The target was the chemotaxis phosphatase CheX-like domain-containing protein from Candidatus Koribacter versatilis.

Target sequence: MLSVEEMIVAIRQEDLIAMNEQMWAAMLGIPLASTEFGGAVIHGQGYIGACVQLVGAWEGAVRLDCSTGLAQLAARRFLAKTPEDLTIDDLRDTVGELTNMVAGSVKALVAQPTHVSLPSVADGADYDLTVRGGRVLLQCPFEWEGNSMLVSLLERDPEADPLRNCTPFRVQ

Starting nanobody, numbered sequentially along the chain: DVQLQESGGGLVQAGGSLRLSCAASGSTSSIRAMGWWRQAPGKEREFVARILRTGITLLADSVKGRFTISIDSAENTLALQMNRLKPEDTAVYYCFALAYRLYWGQGTQVTVSS

The predicted pose of the binder on its target:
């Protein structure tokens, strides 16, 4: 019988880093670099955030928060569009799909049955994509050419305060 | 799991053409994108091209207008048509497939002589 600790820690920070570096390089040709610091750029500038929930025997969420500049670059490459043709919905769709891909990879590593929800996506400097009852398990910051992205893995925590406005980079 | 088998590499004179192929087998229904990276001697690995399951392609600026990427979804066979080859295109070309994780082929050598 697997211990609770084995079930909870199936995913390491290096796994989440590798998932994202490989996905961005292979899909978008963008060699993201992981970093030790969360990007202050995300806090002070516009960004696109997406959240995909995992529901089942283990419950949690994957969040992906991109600076607008990185989201634009990703959308241009993901959709093969020029900057003139790019819309805000293209940015949202791209960030949502990238988040969905990360969640699918997380699902593959979780040692318990779980299902991936549809993405919830928001944009702007002041938004709230609160995962109800969630606590941060892992966070991985990335940078590319002055742009930043934060990937967060959350575990459901019914004891967490759901009323807090969790802009991920301001709360710690 | 996904297995990738590359073919079509070789020696070609500058200005010539070469067609690389990559056959995917195994759990291929989960593949969301396929593509090519290359590595020249003493250089870092470089993105070349990829195609999404939707058919949308992306090519590196260095190969736009010279290379074409395509996939035969019935056979899960990826192709890279390389035209007007230059000596700087000399590299080992690696096929990849992205599913829930990234799979790589063994690589095929392309050598462009001046």
């Amino acid at each position: 019988m697997l211990s609770v600790e084995e079930m909870i820690v199936a995913i390491r920070q290096e796994d989440l880093i590798a998932m994202n570096e490989q996905m961005w390089a292979a899909m978008l040709g963008i060699p993201l670099a992981s970093t030790e610091f969360g990007g202050a750029v995300i806090h002070g500038q516009g960004y696109i955030g997406a959240c995909v929930q995992l529901v089942g025997a283990w419950e949690g969420a994957v969040r992906l928060d991109c600076s607008t500049g990185l989201a634009q670059l990703a959308a241009r490459r993901f959709l093969a569009k020029t900057p003139e043709d790019l819309t805000i919905d293209d940015l949202r769709d791209t960030v949502g799909e990238l988040t969905n891909m990360v969640a699918g990879s997380v699902k593959a590593l979780v040692a318990q049955p779980t299902h991936v929800s549809l993405p919830s996506v928001a944009d702007g400097a002041d938004y709230d994509l609160t995962v109800r009852g969630g606590r941060v398990l892992l966070q991985c910051p990335f940078e590319w050419e002055g742009n930043s992205m934060l990937v967060s893995l959350l575990e459901r925590d019914p004891e967490a305060d759901p009323l807090r406005n969790c802009t991920p980079f301001r709360v710690q | 799991d996904v297995q990738l088998q590359e073919s079509g590499g070789g020696l070609v004179q500058a200005g010539g053409s070469l067609r690389l192929s990559c056959a995917a087998s195994g759990s291929t229904s989960s593949i969301r994108a396929m593509g090519w990276w290359r590595q020249a001697p003493g250089k870092e690995r470089e993105f070349v091209a990829r195609i999404l399951r939707t058919g949308i392609t992306l090519l590196a600026d260095s190969v736009k207008g010279r290379f074409t990427i395509s996939i035969d979804s019935a056979e899960n066979t990826l192709a890279l048509q390389m035209n007007r080859l230059k000596p700087e295109d000399t590299a080992v070309y690696y096929c990849f497939a992205l599913a829930y994780r990234l799979y790589w082929g063994q690589g095929t050598q392309v050598t462009v002589s001046s």

All structures here were predicted, and the effect of each mutation was judged from those predictions, with nothing measured.

Round one made R32->I in the nanobody's CDR1, and the calculation disfavored it. The arginine had formed a salt bridge with target E97 and rested against target M101. Isoleucine has no charge to pair with a glutamate, which may explain the setback, although the mutant could not be placed reliably enough to check. The starting design remained the template.

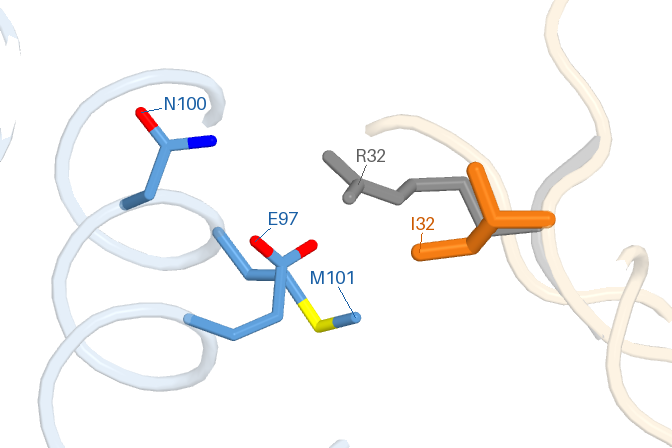
R32->I near target E97, N100 and M101, overlaid on the template's pose, with the old side chain in gray, the new one in orange and target residues in blue. Throughout, dashed lines are the polar contacts of just the one model drawn; some don't hold up in repeat predictions, and the text doesn't count them.

Next came L102->H in CDR3, which was also disfavored. The leucine had lain against Q22 and A26 on a target helix. Histidine is flatter and more polar, so it was probably a poorer cover for the alanine's methyl group, but the prediction left its position uncertain.

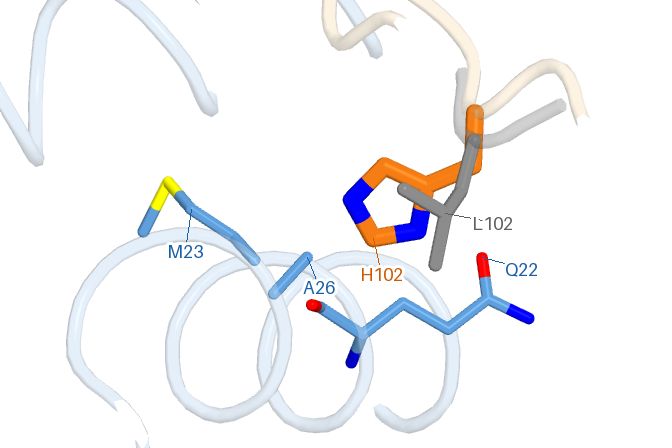
L102->H beside target Q22, M23 and A26.

In round three, R50->E in CDR2 was strongly disfavored. The arginine had hydrogen bonded to the backbone of target M27 and R77 while also leaning on M27. Backbone carbonyls need a hydrogen bond donor, and glutamate offers a shorter, negatively charged acceptor. That mismatch plausibly explains why no dependable complex emerged.

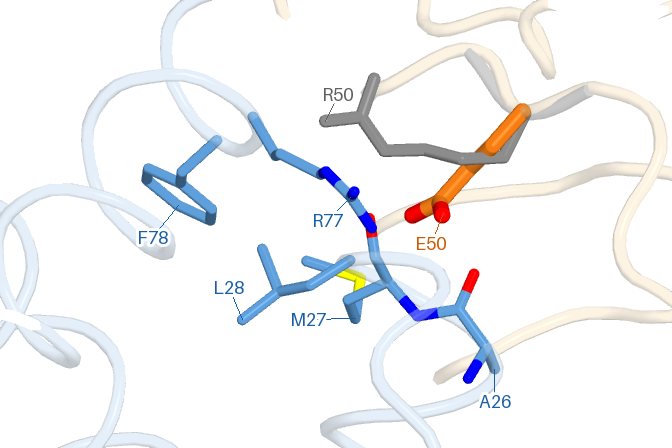
R50->E overlaid on the template's pose, with target A26, M27, L28, R77 and F78.

Round four combined I56->V and L58->T in CDR2 with F96->Y in CDR3, a set the calculation disfavored. In the template, I56 had touched target L79, L58 had met target L28 and R77, and F96 had covered target A26. The mutations shortened two nonpolar side chains and brought hydroxyl groups to two largely greasy contacts. Any of these could have hurt, and with the pose unresolved, none could be singled out.

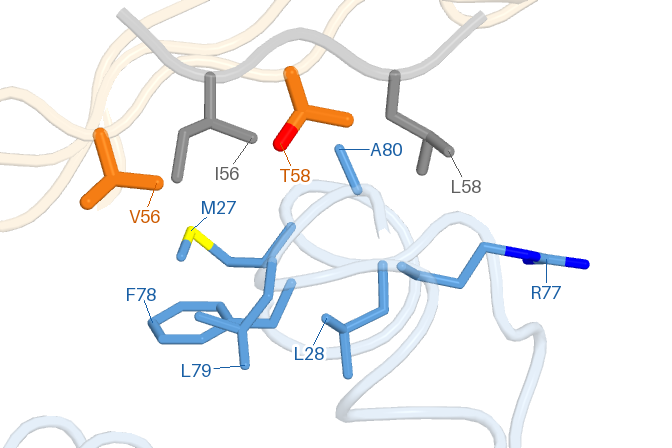
L58->T and I56->V with target M27, L28, R77, F78, L79 and A80.

Round five tried L58->W alone, and the calculation favored it. Tryptophan kept the leucine's contacts with target L28 and R77 and extended to G29, in a target loop. Glycine leaves the backbone exposed, and a broad ring can lie over it as well as along an arginine's side chain, so the extra coverage was a likely source of the gain. This design became the template.

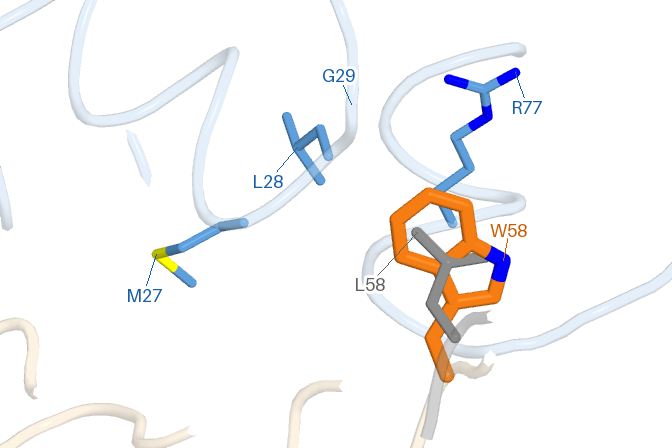
L58->W against target M27, L28, G29 and R77.

Round six brought together A33->I in CDR1, R50->Y in CDR2 and L98->Y in CDR3. The calculation strongly disfavored the combination. All three original residues had touched target M27, and R50 had also bonded to the target's backbone. Crowding around the methionine or loss of the arginine's hydrogen bonding could have been responsible, but the uncertain structure could not separate these possibilities. The template kept W58 as its only mutation.

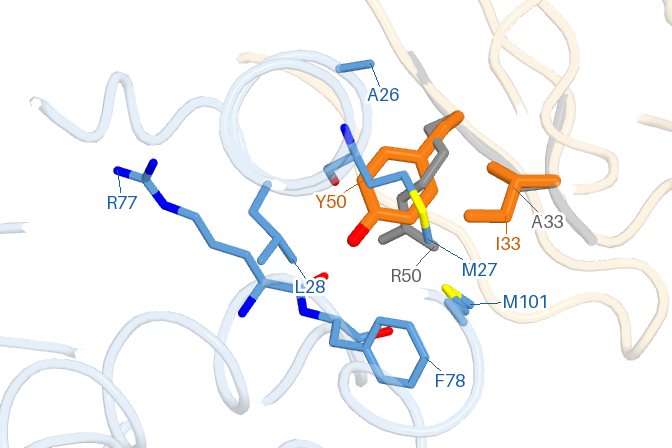
R50->Y and A33->I overlaid on the template's pose, near target A26, M27, L28, R77, F78 and M101.

Y100->R, in CDR3, followed in round seven and was heavily disfavored. The tyrosine had sat against A108 on a target helix, with its own backbone hydrogen bonded to target S105. Arginine could in principle keep a backbone bond, so the trouble more likely came from trading a rigid ring for a flexible, charged chain. The prediction gave it no settled position.

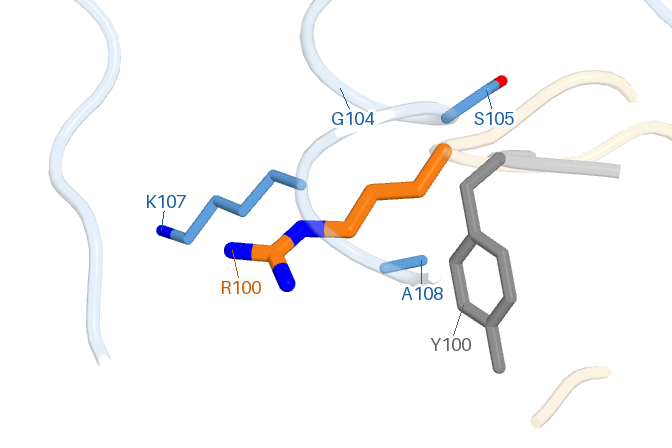
Y100->R beside target G104, S105, K107 and A108.

Round eight made Y100->G, and this too was strongly disfavored. Glycine removed the side chain that had met target A108 and probably loosened the backbone that had bonded to target S105, though again the placement was unreliable. Both replacements lacked the ring, suggesting that this stretch of helix suited a flat aromatic partner. Y100 stayed.

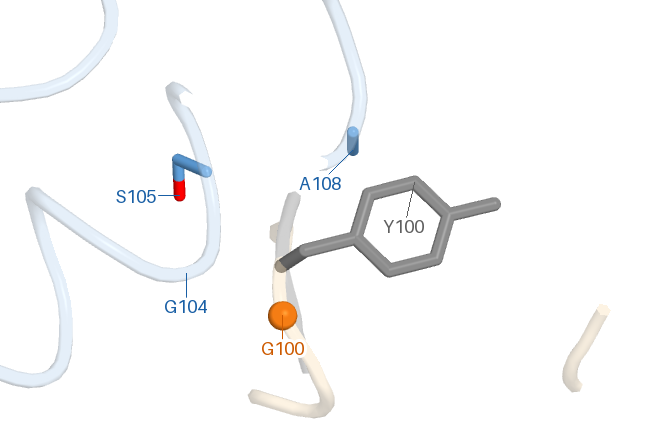
Y100->G beside target G104, S105 and A108.

With W58->M in round nine, the calculation preferred the template. Methionine still reached target L28 and R77 but no longer touched G29, and the nanobody's framework residue W37 lost a contact with target A26. Like leucine, the slimmer side chain covered less of this patch than tryptophan, which fit the reading of round five.

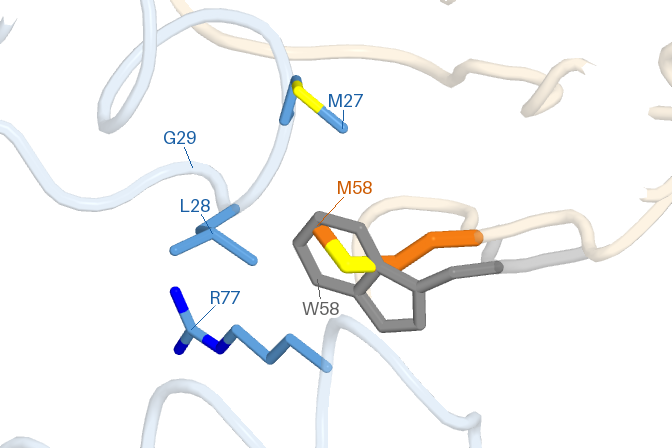
W58->M with target M27, L28, G29 and R77.

Round ten tested R32->V, which was strongly disfavored. In this template the arginine had lain against target M101 and hydrogen bonded to its backbone. Valine is too short for the same reach and has no side-chain donor, and the mutant found no well-defined seat on the target. As with isoleucine, a branched nonpolar residue alone seemed unable to replace the arginine's polar contact.

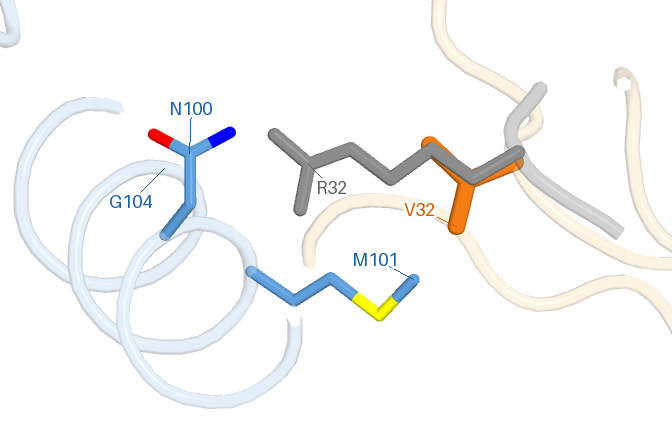
R32->V near target N100, M101 and G104.

Round eleven joined R32->V, W58->L and L98->W, and the calculation favored the trio. V32 gave up the arginine's hold on target M101 and made no consistent contact of its own. L58 retained target L28 and R77 but lost G29, while nanobody W37 lost target A26. The gain in contacts came at position 98, where leucine had touched only target M27 and tryptophan spanned Q22, M23 and M27. Methionines are flexible and mold well around an aromatic ring.

Because valine at 32 and leucine at 58 had each fared worse than the residues they replaced here, W98 was the likeliest source of the improvement. It was never tested alone, however, and the mutations may have depended on one another. All three went into the new template.

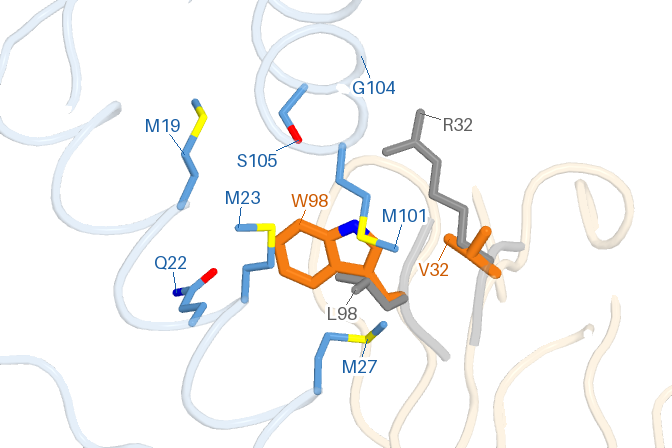
L98->W and R32->V among target M19, Q22, M23, M27, M101, G104 and S105.

In round twelve, A33->G was favored by the calculation. The alanine had pressed against target M27, whereas glycine only grazed it. In exchange, nanobody V32 gained a contact with M27 and nanobody W98 reached target M101. Removing the methyl group may have given CDR1 the room or flexibility to let these neighbors settle closer. G33 was carried forward.

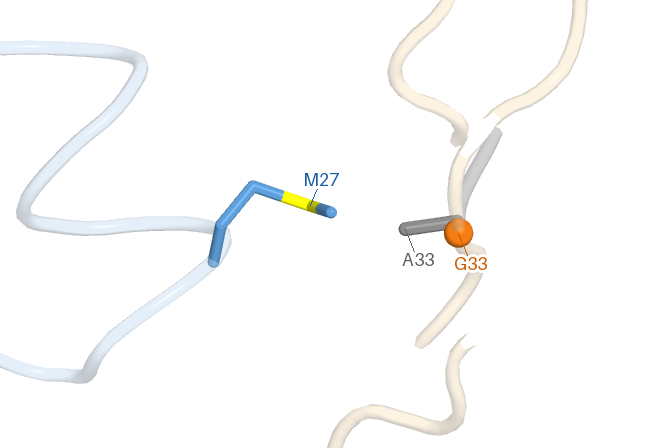
A33->G next to target M27.

Round thirteen combined I56->L, F96->L and Y100->N, and the calculation came down heavily against them. In the template, I56 had met target L79 and A80, F96 had covered target A26, and Y100 had lain over target G104 and A108 while its backbone bonded to S105. Two aromatic rings were thus removed from beside small target residues. The outcome agreed with the earlier losses at position 100, but without a trustworthy pose or separate tests, the blame could not be divided.

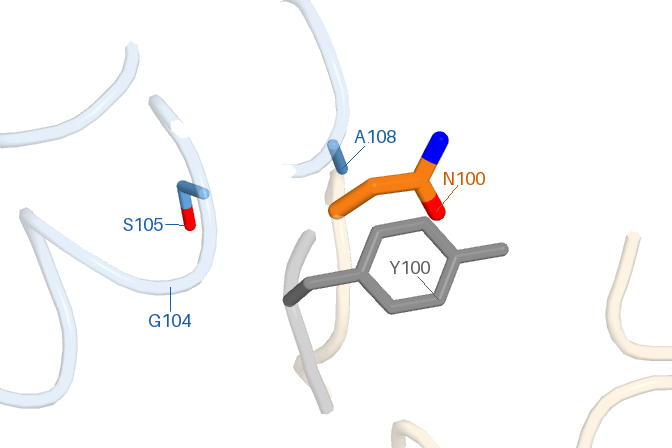
Y100->N beside target G104, S105 and A108.

G33->K, L52->R and F96->Y made up round fourteen and were strongly disfavored together. G33 had just brushed target M27, L52 in CDR2 had rested on target F78, and F96 had sat on target A26. Two long, charged side chains and a hydroxyl were introduced opposite nonpolar residues, where burying them would be costly. This was a plausible cause, although the complex was too poorly defined to confirm it. The template was unchanged.

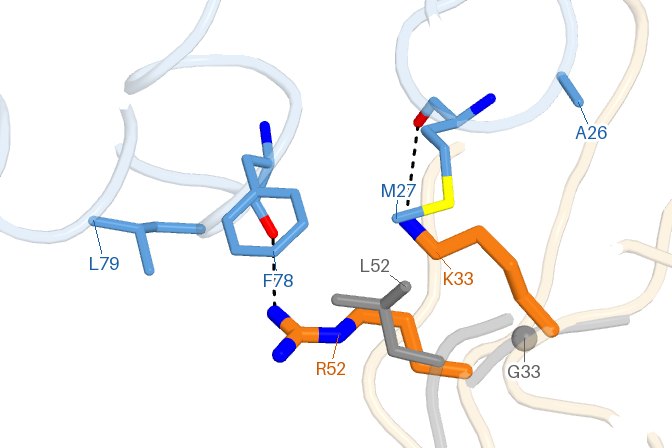
G33->K and L52->R with target A26, M27, F78 and L79.

Round fifteen made L58->V, which the calculation strongly disfavored. Leucine had bridged target L28 and R77. Valine kept R77 and picked up A80 but lost L28, and nanobody V32 lost its contact with target M27. The shorter side chain apparently could not span the patch, consistent with the advantage of greater reach at this position.

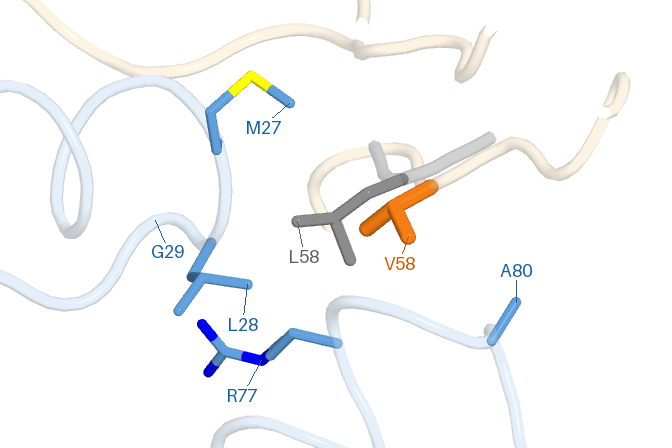
L58->V with target M27, L28, G29, R77 and A80.

The best design overall came from round twelve and differed from the start by R32->V, A33->G and L98->W. The calculation favored it over the start by a wide margin, though its predicted interface was only moderately confident.

Final sequence: DVQLQESGGGLVQAGGSLRLSCAASGSTSSIVGMGWWRQAPGKEREFVARILRTGITLLADSVKGRFTISIDSAENTLALQMNRLKPEDTAVYYCFAWAYRLYWGQGTQVTVSS

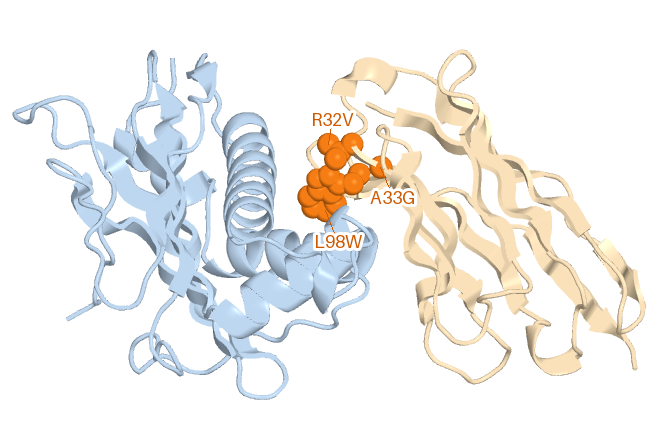
The final complex, with the target in pale blue, the nanobody in pale orange and side chains that differ from the start as orange spheres.

For this target, the predictions favored a mostly nonpolar surface built around its M27. The best arrangement had tryptophan at nanobody position 98, reaching target Q22, M23, M27 and M101, with room left by glycine at 33. Arginine at 50 supplied a donor for the target's backbone, and tyrosine at 100 covered target G104 and A108. Position 58 did best with a large hydrophobic residue reaching target L28 and R77; tryptophan beat leucine earlier but was not tried alongside W98. Nonpolar L52 and I56 met target F78 to A80, while F96, L102 and the unmutated framework residues W37 and F47 lined the target's stretch from Q22 to G29.

The predictions argued against an acid at nanobody position 50, losing the ring at 100, a short side chain at 58 and histidine at 102. Less certainly, since they were tried only in combinations, they discouraged bulk at 33 and charge at 52. Position 32 depended on context: arginine was preferred in single mutations, and valine was favored only in designs that also carried W98 and L58.